Sequence changes in a minibinder against a FinO-like protein

The target is the fertility inhibition FinO-like protein from Cyanophyceae, and the binder is a minibinder of 71 residues. All structures and binding outcomes described here are computed predictions, not measurements.

Target sequence: MDARSEITIKISGSLPPAKPAPNKKVEVELVDQNGLLFRVLLNGKSWRKAEANASEFAEWVASVSGKLAHNPETGFEIIDAGIQIFEKKKKDTTPVESDAVTESQASASA

Starting binder sequence, the first template: SSENDYFLLATAPMVADGDVSPEQAEKSGIKLLREIKKESGVFSEIVLPAVEAISKYSPAFKAEADKIMNQ

Co-folded model of the target and the binder:
Amino acid sequence: MDARSEITIKISGSLPPAKPAPNKKVEVELVDQNGLLFRVLLNGKSWRKAEANASEFAEWVASVSGKLAHNPETGFEIIDAGIQIFEKKKKDTTPVESDAVTESQASASA
Amino acid sequence: SSENDYFLLATAPMVADGDVSPEQAEKSGIKLLREIKKESGVFSEIVLPAVEAISKYSPAFKAEADKIMNQ
Repeated sequence: MDARSEITIKISGSLPPAKPAPNKKVEVELVDQNGLLFRVLLNGKSWRKAEANASEFAEWVASVSGKLAHNPETGFEIIDAGIQIFEKKKKDTTPVESDAVTESQASASA
Repeated sequence: SSENDYFLLATAPMVADGDVSPEQAEKSGIKLLREIKKESGVFSEIVLPAVEAISKYSPAFKAEADKIMNQ
């Protein structure tokens, strides 16, 4: 039987810690909403790019995508994996909190 | 298959969840599809379903994807 599983895990808020791995990769551990642990090897260059974007973007969502695999000793892994990050932009967004604190709208029209 | 194939596959679900706008999905999807074609010249079995899923959110993406895939 030939079966193939593809998986995407979305990350927001903060990126997990990463540790060095062979072949210029980094290893990260992800825990999904069901408490399942996934070990992922990512290209170090792609990881550093994701880190830079995460610090640049006020709000963001990242996806870790690849093939789902299972190792009897270590559990779930995501292989051929990569990370992509998107900036989240608010619809109808105006920067409002500073104005609300300092003033109750002084101008009638501008 | 490369990581770009899986990024493309993940794009429409992220739109459905509200994490990515249709405009972001269109721009990212076109870039990914061009990179996939440049890297391998062929499209793996997961590319077509990914393209179809994104196309439901963006007619502009569908039009450009059809051009890229038929070159």

1. The first trial applies Y6A/I46L. In the template, binder Y6 on helix 1 lies against the target's E6, S65, G66 and K67, while I46 on helix 3 only grazes R4 and E6. The Y6A/I46L variant is predicted to engage the target about as strongly as the template does, so the template stays. A6 keeps only slight contact with E6, S65 and G66, and L46 only brushes R4. Binder L9 also loses its contact with E6, and E45 its packing against R4. The contacts alone would suggest a cost, and they do not explain why none is predicted.

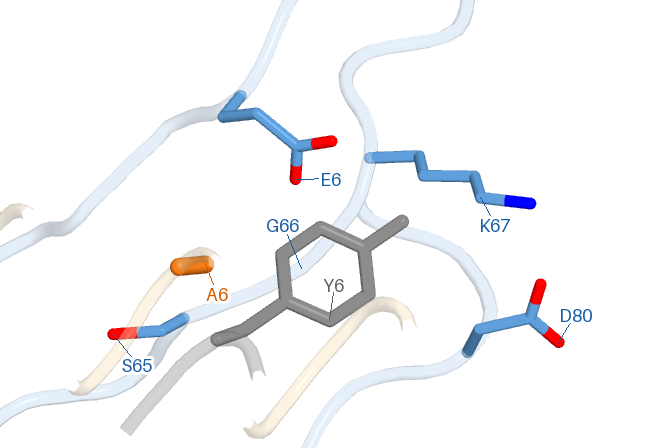
Close-up of Y6A, with the old side chain in gray, the new one in orange and target residues including E6, S65, G66 and K67 in blue. In every panel, a dashed line is a polar contact in that particular model; the text follows the consensus of the predictions, so the two can differ.

2. The next trial is F7V. Binder F7, on helix 1, packs against the target's G82, I83 and Q84. Under the F7V variant, interaction with the target is predicted to be strongly favoured, and V7 enters the template. V7 still meets the same three residues. Nearby, binder E3 gains an H-bond to S46 and Y6 reaches D80, although E45 no longer packs against R4. A plausible inference is that the smaller side chain lets its neighbours settle better against the target.

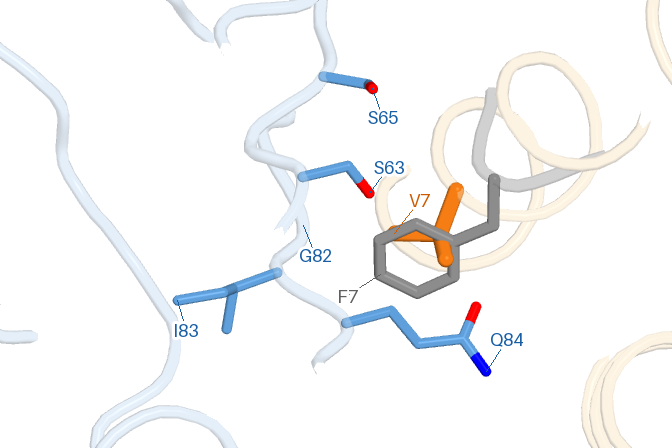
Close-up of F7V beside target residues G82, I83 and Q84.

3. T11Y changes another helix 1 residue. Binder T11 makes only slight contact with the target's Q84. When T11Y is applied, predicted contact with the target weakens greatly, and the template is kept. The model does not place this variant with confidence, so no new contacts can be described. The likely problem is bulk: tyrosine is far larger than threonine, and there may be no room for it here.

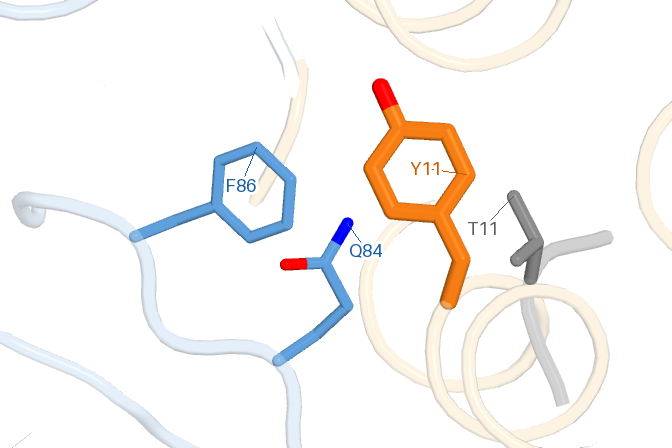
Close-up of T11Y with target residues Q84 and F86.

4. This trial joins S2N/M14L. Binder S2, near the start of the chain, grazes the target's D80, while M14 on helix 1 packs against K10, V61, S63 and F86. S2N/M14L is predicted to make binding no different overall, and neither swap is carried forward. N2 now rests against D80, and L14 holds K10 and F86 but loses V61 and S63. The gain at one end may offset the loss at the other, though the pair cannot be separated.

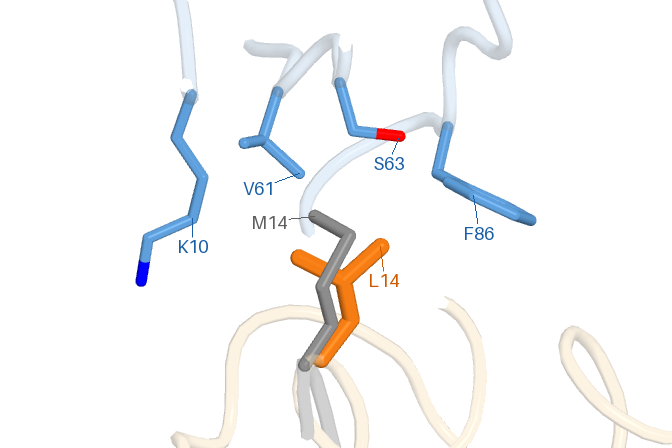
Close-up of M14L with target residues K10, V61, S63 and F86.

5. M14Q tests the same helix 1 position alone. The template's M14 covers K10, V61, S63 and F86 on the target. The M14Q variant is predicted to engage the target less strongly than the template does, and M14 is retained. Q14 forms an H-bond to S63, but the packing against the other residues is gone. The inference is that a polar side chain suits this largely greasy patch poorly, and that one H-bond does not repay the loss.

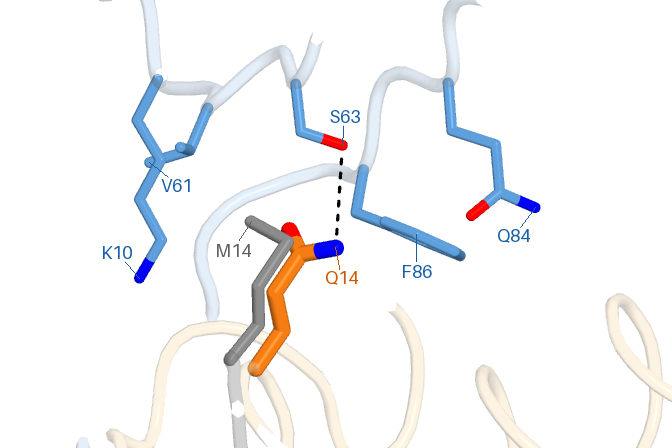
Close-up of M14Q with target residues K10, V61, S63 and F86.

6. D19L falls in the loop after helix 1. Binder D19 forms salt bridges with the target's K10 and K88 and also touches V61. Under the D19L variant, predicted interaction with the target is essentially unaffected, and the template does not change. L19 gives up both charge pairs but lies against K10 and V61. Hydrophobic contact probably compensates for the lost charge.

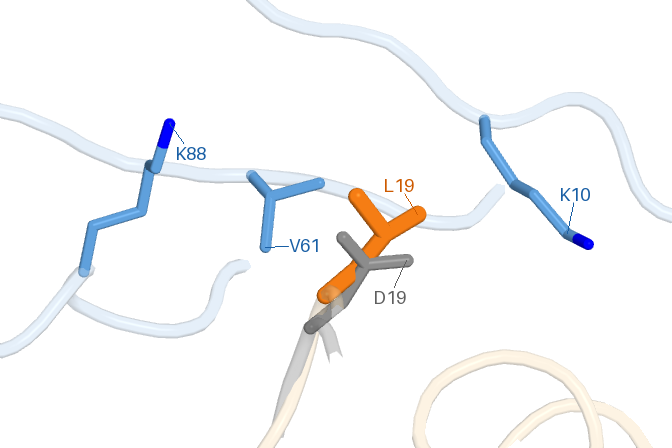
Close-up of D19L with target residues K10, V61 and K88.

7. I46A shortens a side chain on helix 3. Binder I46 has only slight contact with the target's R4 and E6. When I46A is applied, predicted contact with the target weakens, and I46 stays in the template. A46 has no lasting contact with the target, and binder L9 no longer packs against E6. Alanine is probably too small to cover this edge of the interface.

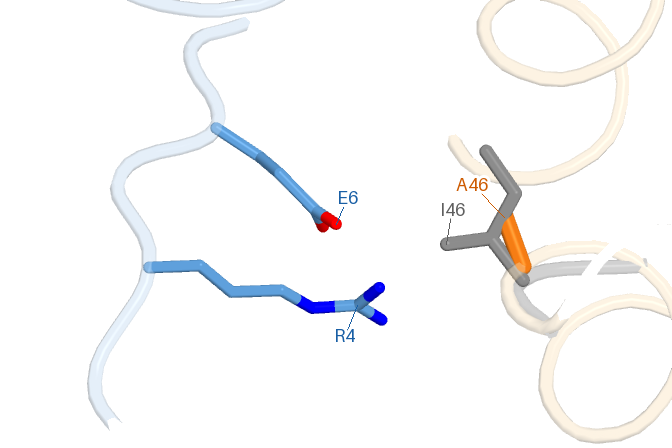
Close-up of I46A with target residues R4 and E6.

8. I46Y enlarges the same residue, which in the template just grazes R4 and E6. I46Y is predicted to make binding no different, and the swap is not carried forward. Y46 packs against the target's E6 and forms an H-bond to it. These added contacts bring no predicted gain, and the contact pattern does not show why.

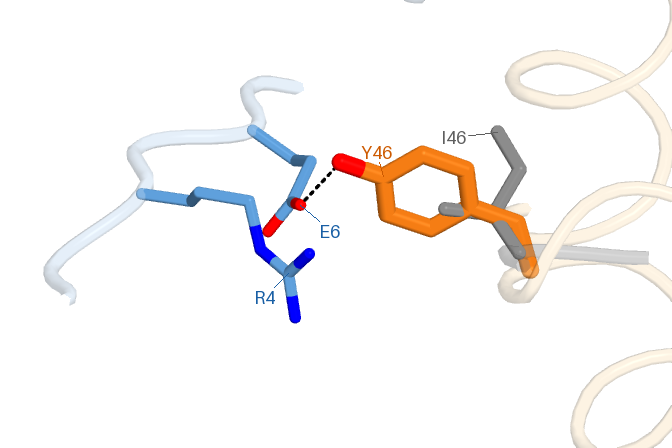
Close-up of I46Y with target residues R4 and E6.

9. This trial combines E3L/L32W. Binder E3, on helix 1, has an H-bond to the target's S46 and packs against G82; L32, on helix 2, only skims Q84. The E3L/L32W variant is predicted to engage the target far less strongly than the template does, and the template stands. L3 has no steady contact, while W32 packs against Q84 and forms an H-bond to it. The V7 backbone and T11 also gain H-bonds to Q84, but Y6 loses D80. Losing a polar partner for S46 may contribute, but the two swaps are not separated.

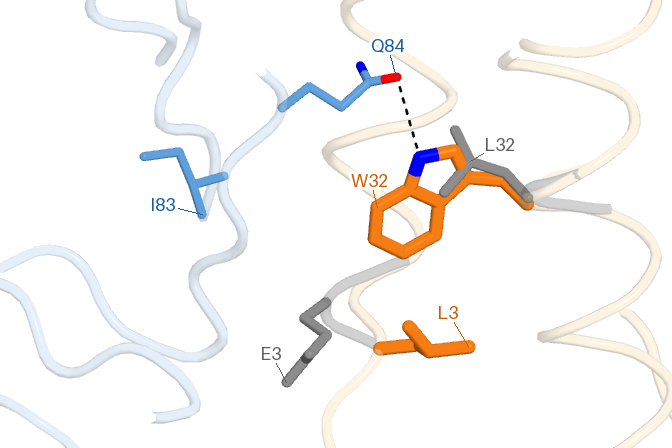
Close-up of E3L/L32W, with the old binder laid onto the new pose, beside target residues I83 and Q84.

10. S2P/V7K/L9I changes three residues near the start of the binder. S2 grazes the target's D80, V7 packs against G82, I83 and Q84, and L9 lies against E6. Under the S2P/V7K/L9I variant, interaction with the target is predicted to be favoured, and all three swaps join the template. P2 rests against D80, K7 forms an H-bond to S46 while touching G82 and Q84, and I9 moves to S65. E3 gains N43, Y6 gains an H-bond to E6, and the A10 backbone gains one to S63 as its side chain leaves T8. The added polar contacts may help, but no single swap can be credited.

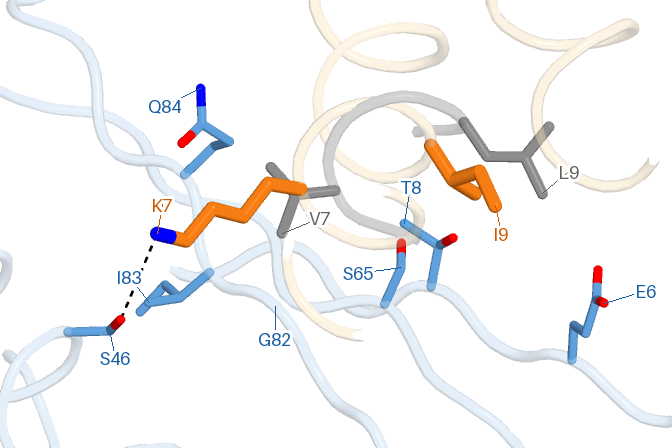
Close-up of V7K/L9I with target residues including E6, S46, S65, G82 and Q84.

11. M14L/E45Y is tried on the new template. Binder M14 now packs against V61, A62, S63 and F86, and E45 on helix 3 has a salt bridge with the target's R4. When M14L/E45Y is applied, predicted contact with the target strengthens, and both swaps enter the template. L14 covers K10, V61, S63 and F86, and Y45 packs against R4. An aromatic ring can lie well against arginine, which may compensate for the lost charge pair, but the gain belongs to the two swaps together.

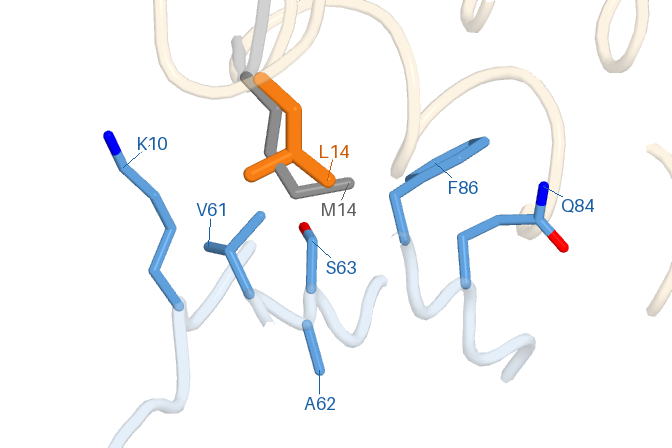
Close-up of M14L with target residues K10, V61, A62, S63 and F86.

12. K7Q returns to helix 1. Binder K7 has an H-bond to the target's S46 and packs against G82 and Q84. K7Q is predicted to make binding much weaker, and K7 remains. Q7 instead forms an H-bond to the backbone of I83 and keeps only Q84 as a packing partner. Losing the link to S46 is a likely part of the cost.

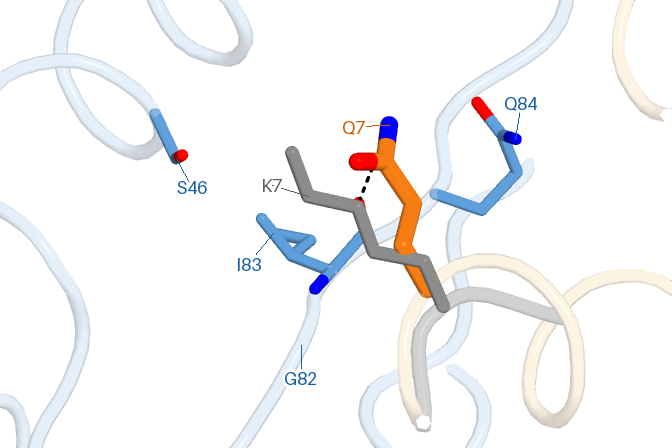
Close-up of K7Q with target residues S46, G82, I83 and Q84.

13. Y6K replaces the neighbouring aromatic residue. Binder Y6 has an H-bond to the target's E6 and packs against E6, S65, G66, K67 and D80. The Y6K variant is predicted to engage the target less strongly than the template does, and Y6 is kept. K6 forms a salt bridge with E6 and touches S65, G66 and A81, but K7 loses its H-bond to S46. A second positive charge beside K7, and near the target's K67, may be unwelcome.

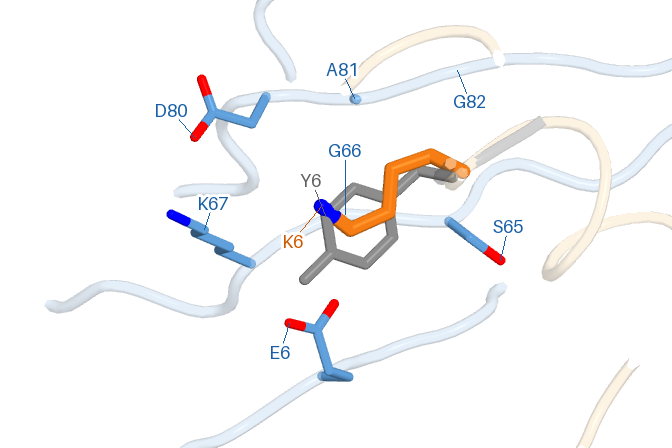
Close-up of Y6K with target residues including E6, S65, G66, K67 and D80.

14. S28P lies on helix 2. Binder S28 has an H-bond to the target's Q84 and packs against F86. Under the S28P variant, predicted interaction with the target is essentially unaffected, and the template is unchanged. P28 loses the H-bond but still packs against F86, so that bond probably adds little.

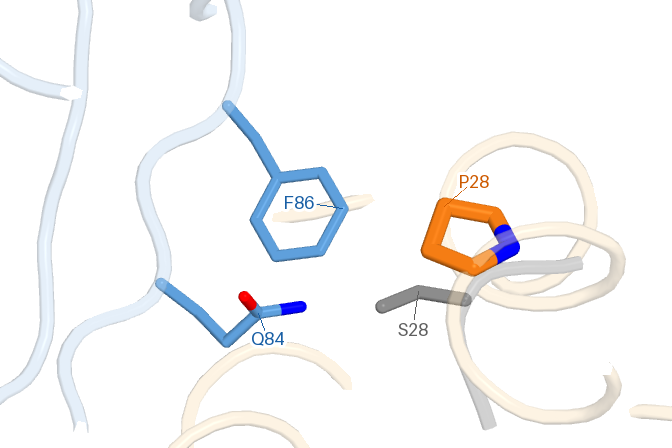
Close-up of S28P with target residues Q84 and F86.

15. K7M/I46V pairs helix 1 with helix 3. K7 holds S46 by an H-bond and packs against G82 and Q84, while I46 grazes R4 and E6. When K7M/I46V is applied, predicted contact with the target weakens greatly, and neither swap is retained. The binder shifts on the target. M7 packs against G82, I83 and Q84, with a backbone H-bond to Q84, and V46 packs against R4. A10 gains T8 and D19 a salt bridge with K88, but E3 loses N43 and S46, and Y6 its H-bond to E6. Lost polar contacts are a plausible cause, with the swaps' shares unknown.

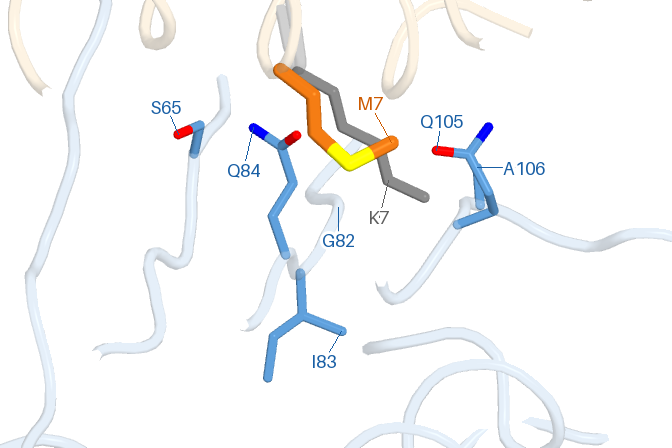
Close-up of K7M, with the old binder laid onto the new pose, beside target residues including S65, G82, I83 and Q84.

16. A10W/V20M changes helix 1 and the following loop. The A10 backbone has H-bonds to the target's S63 and S65, and its side chain touches S63 and Q84; V20 packs against F86. A10W/V20M is predicted to make binding much weaker, and the template remains. The binder shifts again: W10 packs against the target's I7 and T8, while M20 stays on F86. E3 loses N43 and S46, and Y6 its H-bond to E6. Tryptophan's bulk is the likelier cause, though the pair is not separated.

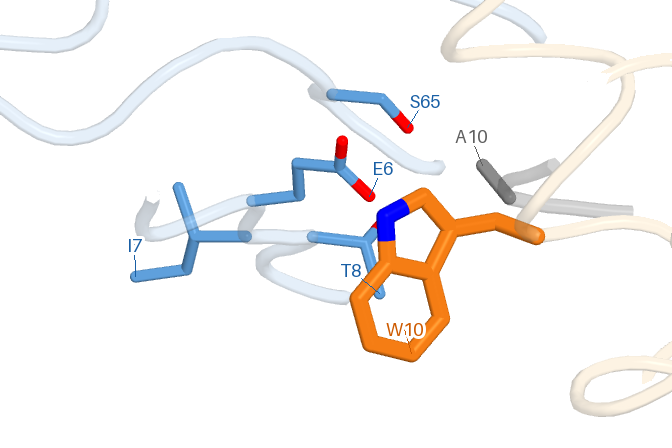
Close-up of A10W, with the old binder laid onto the new pose, beside target residues E6, I7, T8 and S65.

17. K7M/S28Q revisits two positions. K7 has its H-bond to S46 and packs against G82 and Q84; S28 has an H-bond to Q84 and packs against F86. The K7M/S28Q variant is predicted to engage the target less strongly than the template does, and it is set aside. Q28 keeps both of the serine's contacts. M7 packs against G82, I83 and Q84 and adds a backbone H-bond to Q84, while E3 loses N43 and S46, and Y6 its H-bond to E6. Since position 28 looks little altered, the loss probably lies mostly with the uncharged M7.

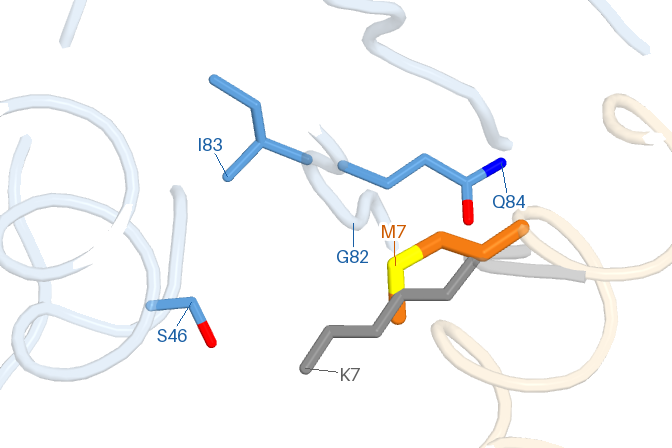
Close-up of K7M with target residues S46, G82, I83 and Q84.

18. S28W puts a large aromatic residue on helix 2, where S28 has an H-bond to Q84 and packs against F86. Under the S28W variant, interaction with the target is predicted to be strongly disfavoured, and S28 stays. W28 still packs against F86 but loses the H-bond. Proline loses the same bond at no predicted cost, so the tryptophan's size is the likelier fault.

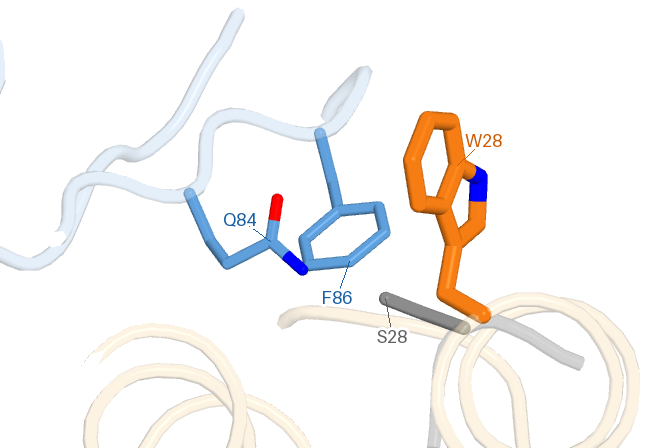
Close-up of S28W with target residues Q84 and F86.

The best design overall is the template formed in trial 11. It differs from the starting binder by S2P, F7K, L9I, M14L and E45Y, and is predicted to bind far more strongly.

Final binder sequence: SPENDYKLIATAPLVADGDVSPEQAEKSGIKLLREIKKESGVFSYIVLPAVEAISKYSPAFKAEADKIMNQ

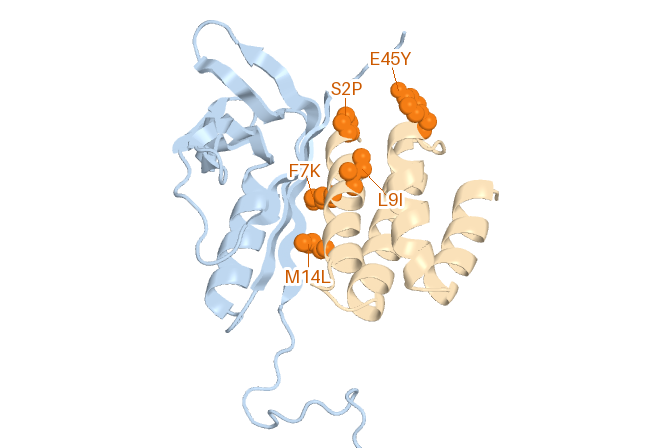
The whole final complex, with the target in pale blue, the binder in pale orange and the side chains that differ from the start as orange spheres.

Taken together, the predictions favor a binder whose first helix carries most of the interface. At position 7, they favor lysine, which reaches S46, G82 and Q84; glutamine is costly there, and methionine appears so in both of its combinations. Position 14 wants a hydrophobic side chain against V61 and F86, with leucine or methionine preferred to glutamine. Tyrosine at position 6 is favoured over lysine in the later template, although alanine, joined to I46L, costs nothing in the first. Glutamate at position 3 accompanies the better designs through its contact with S46, but its replacement is never tested alone.

Space is limited at positions 11 and 28, where tyrosine and tryptophan respectively are strongly disfavoured. Small residues suit both, and A10 probably needs to stay small too. Around the edge there is more freedom: position 19 accepts aspartate or leucine, and position 46 accepts isoleucine or tyrosine but not alanine. Tyrosine at position 45 is compatible with R4, though its own contribution is unresolved. D17, which pairs with K10, and Q24, whose side chain has an H-bond to the backbone of E87, are never varied, so their importance remains open. Above all, the predictions caution against counting contacts: several swaps gain an H-bond or a packing partner and are still expected to bind no better, or worse.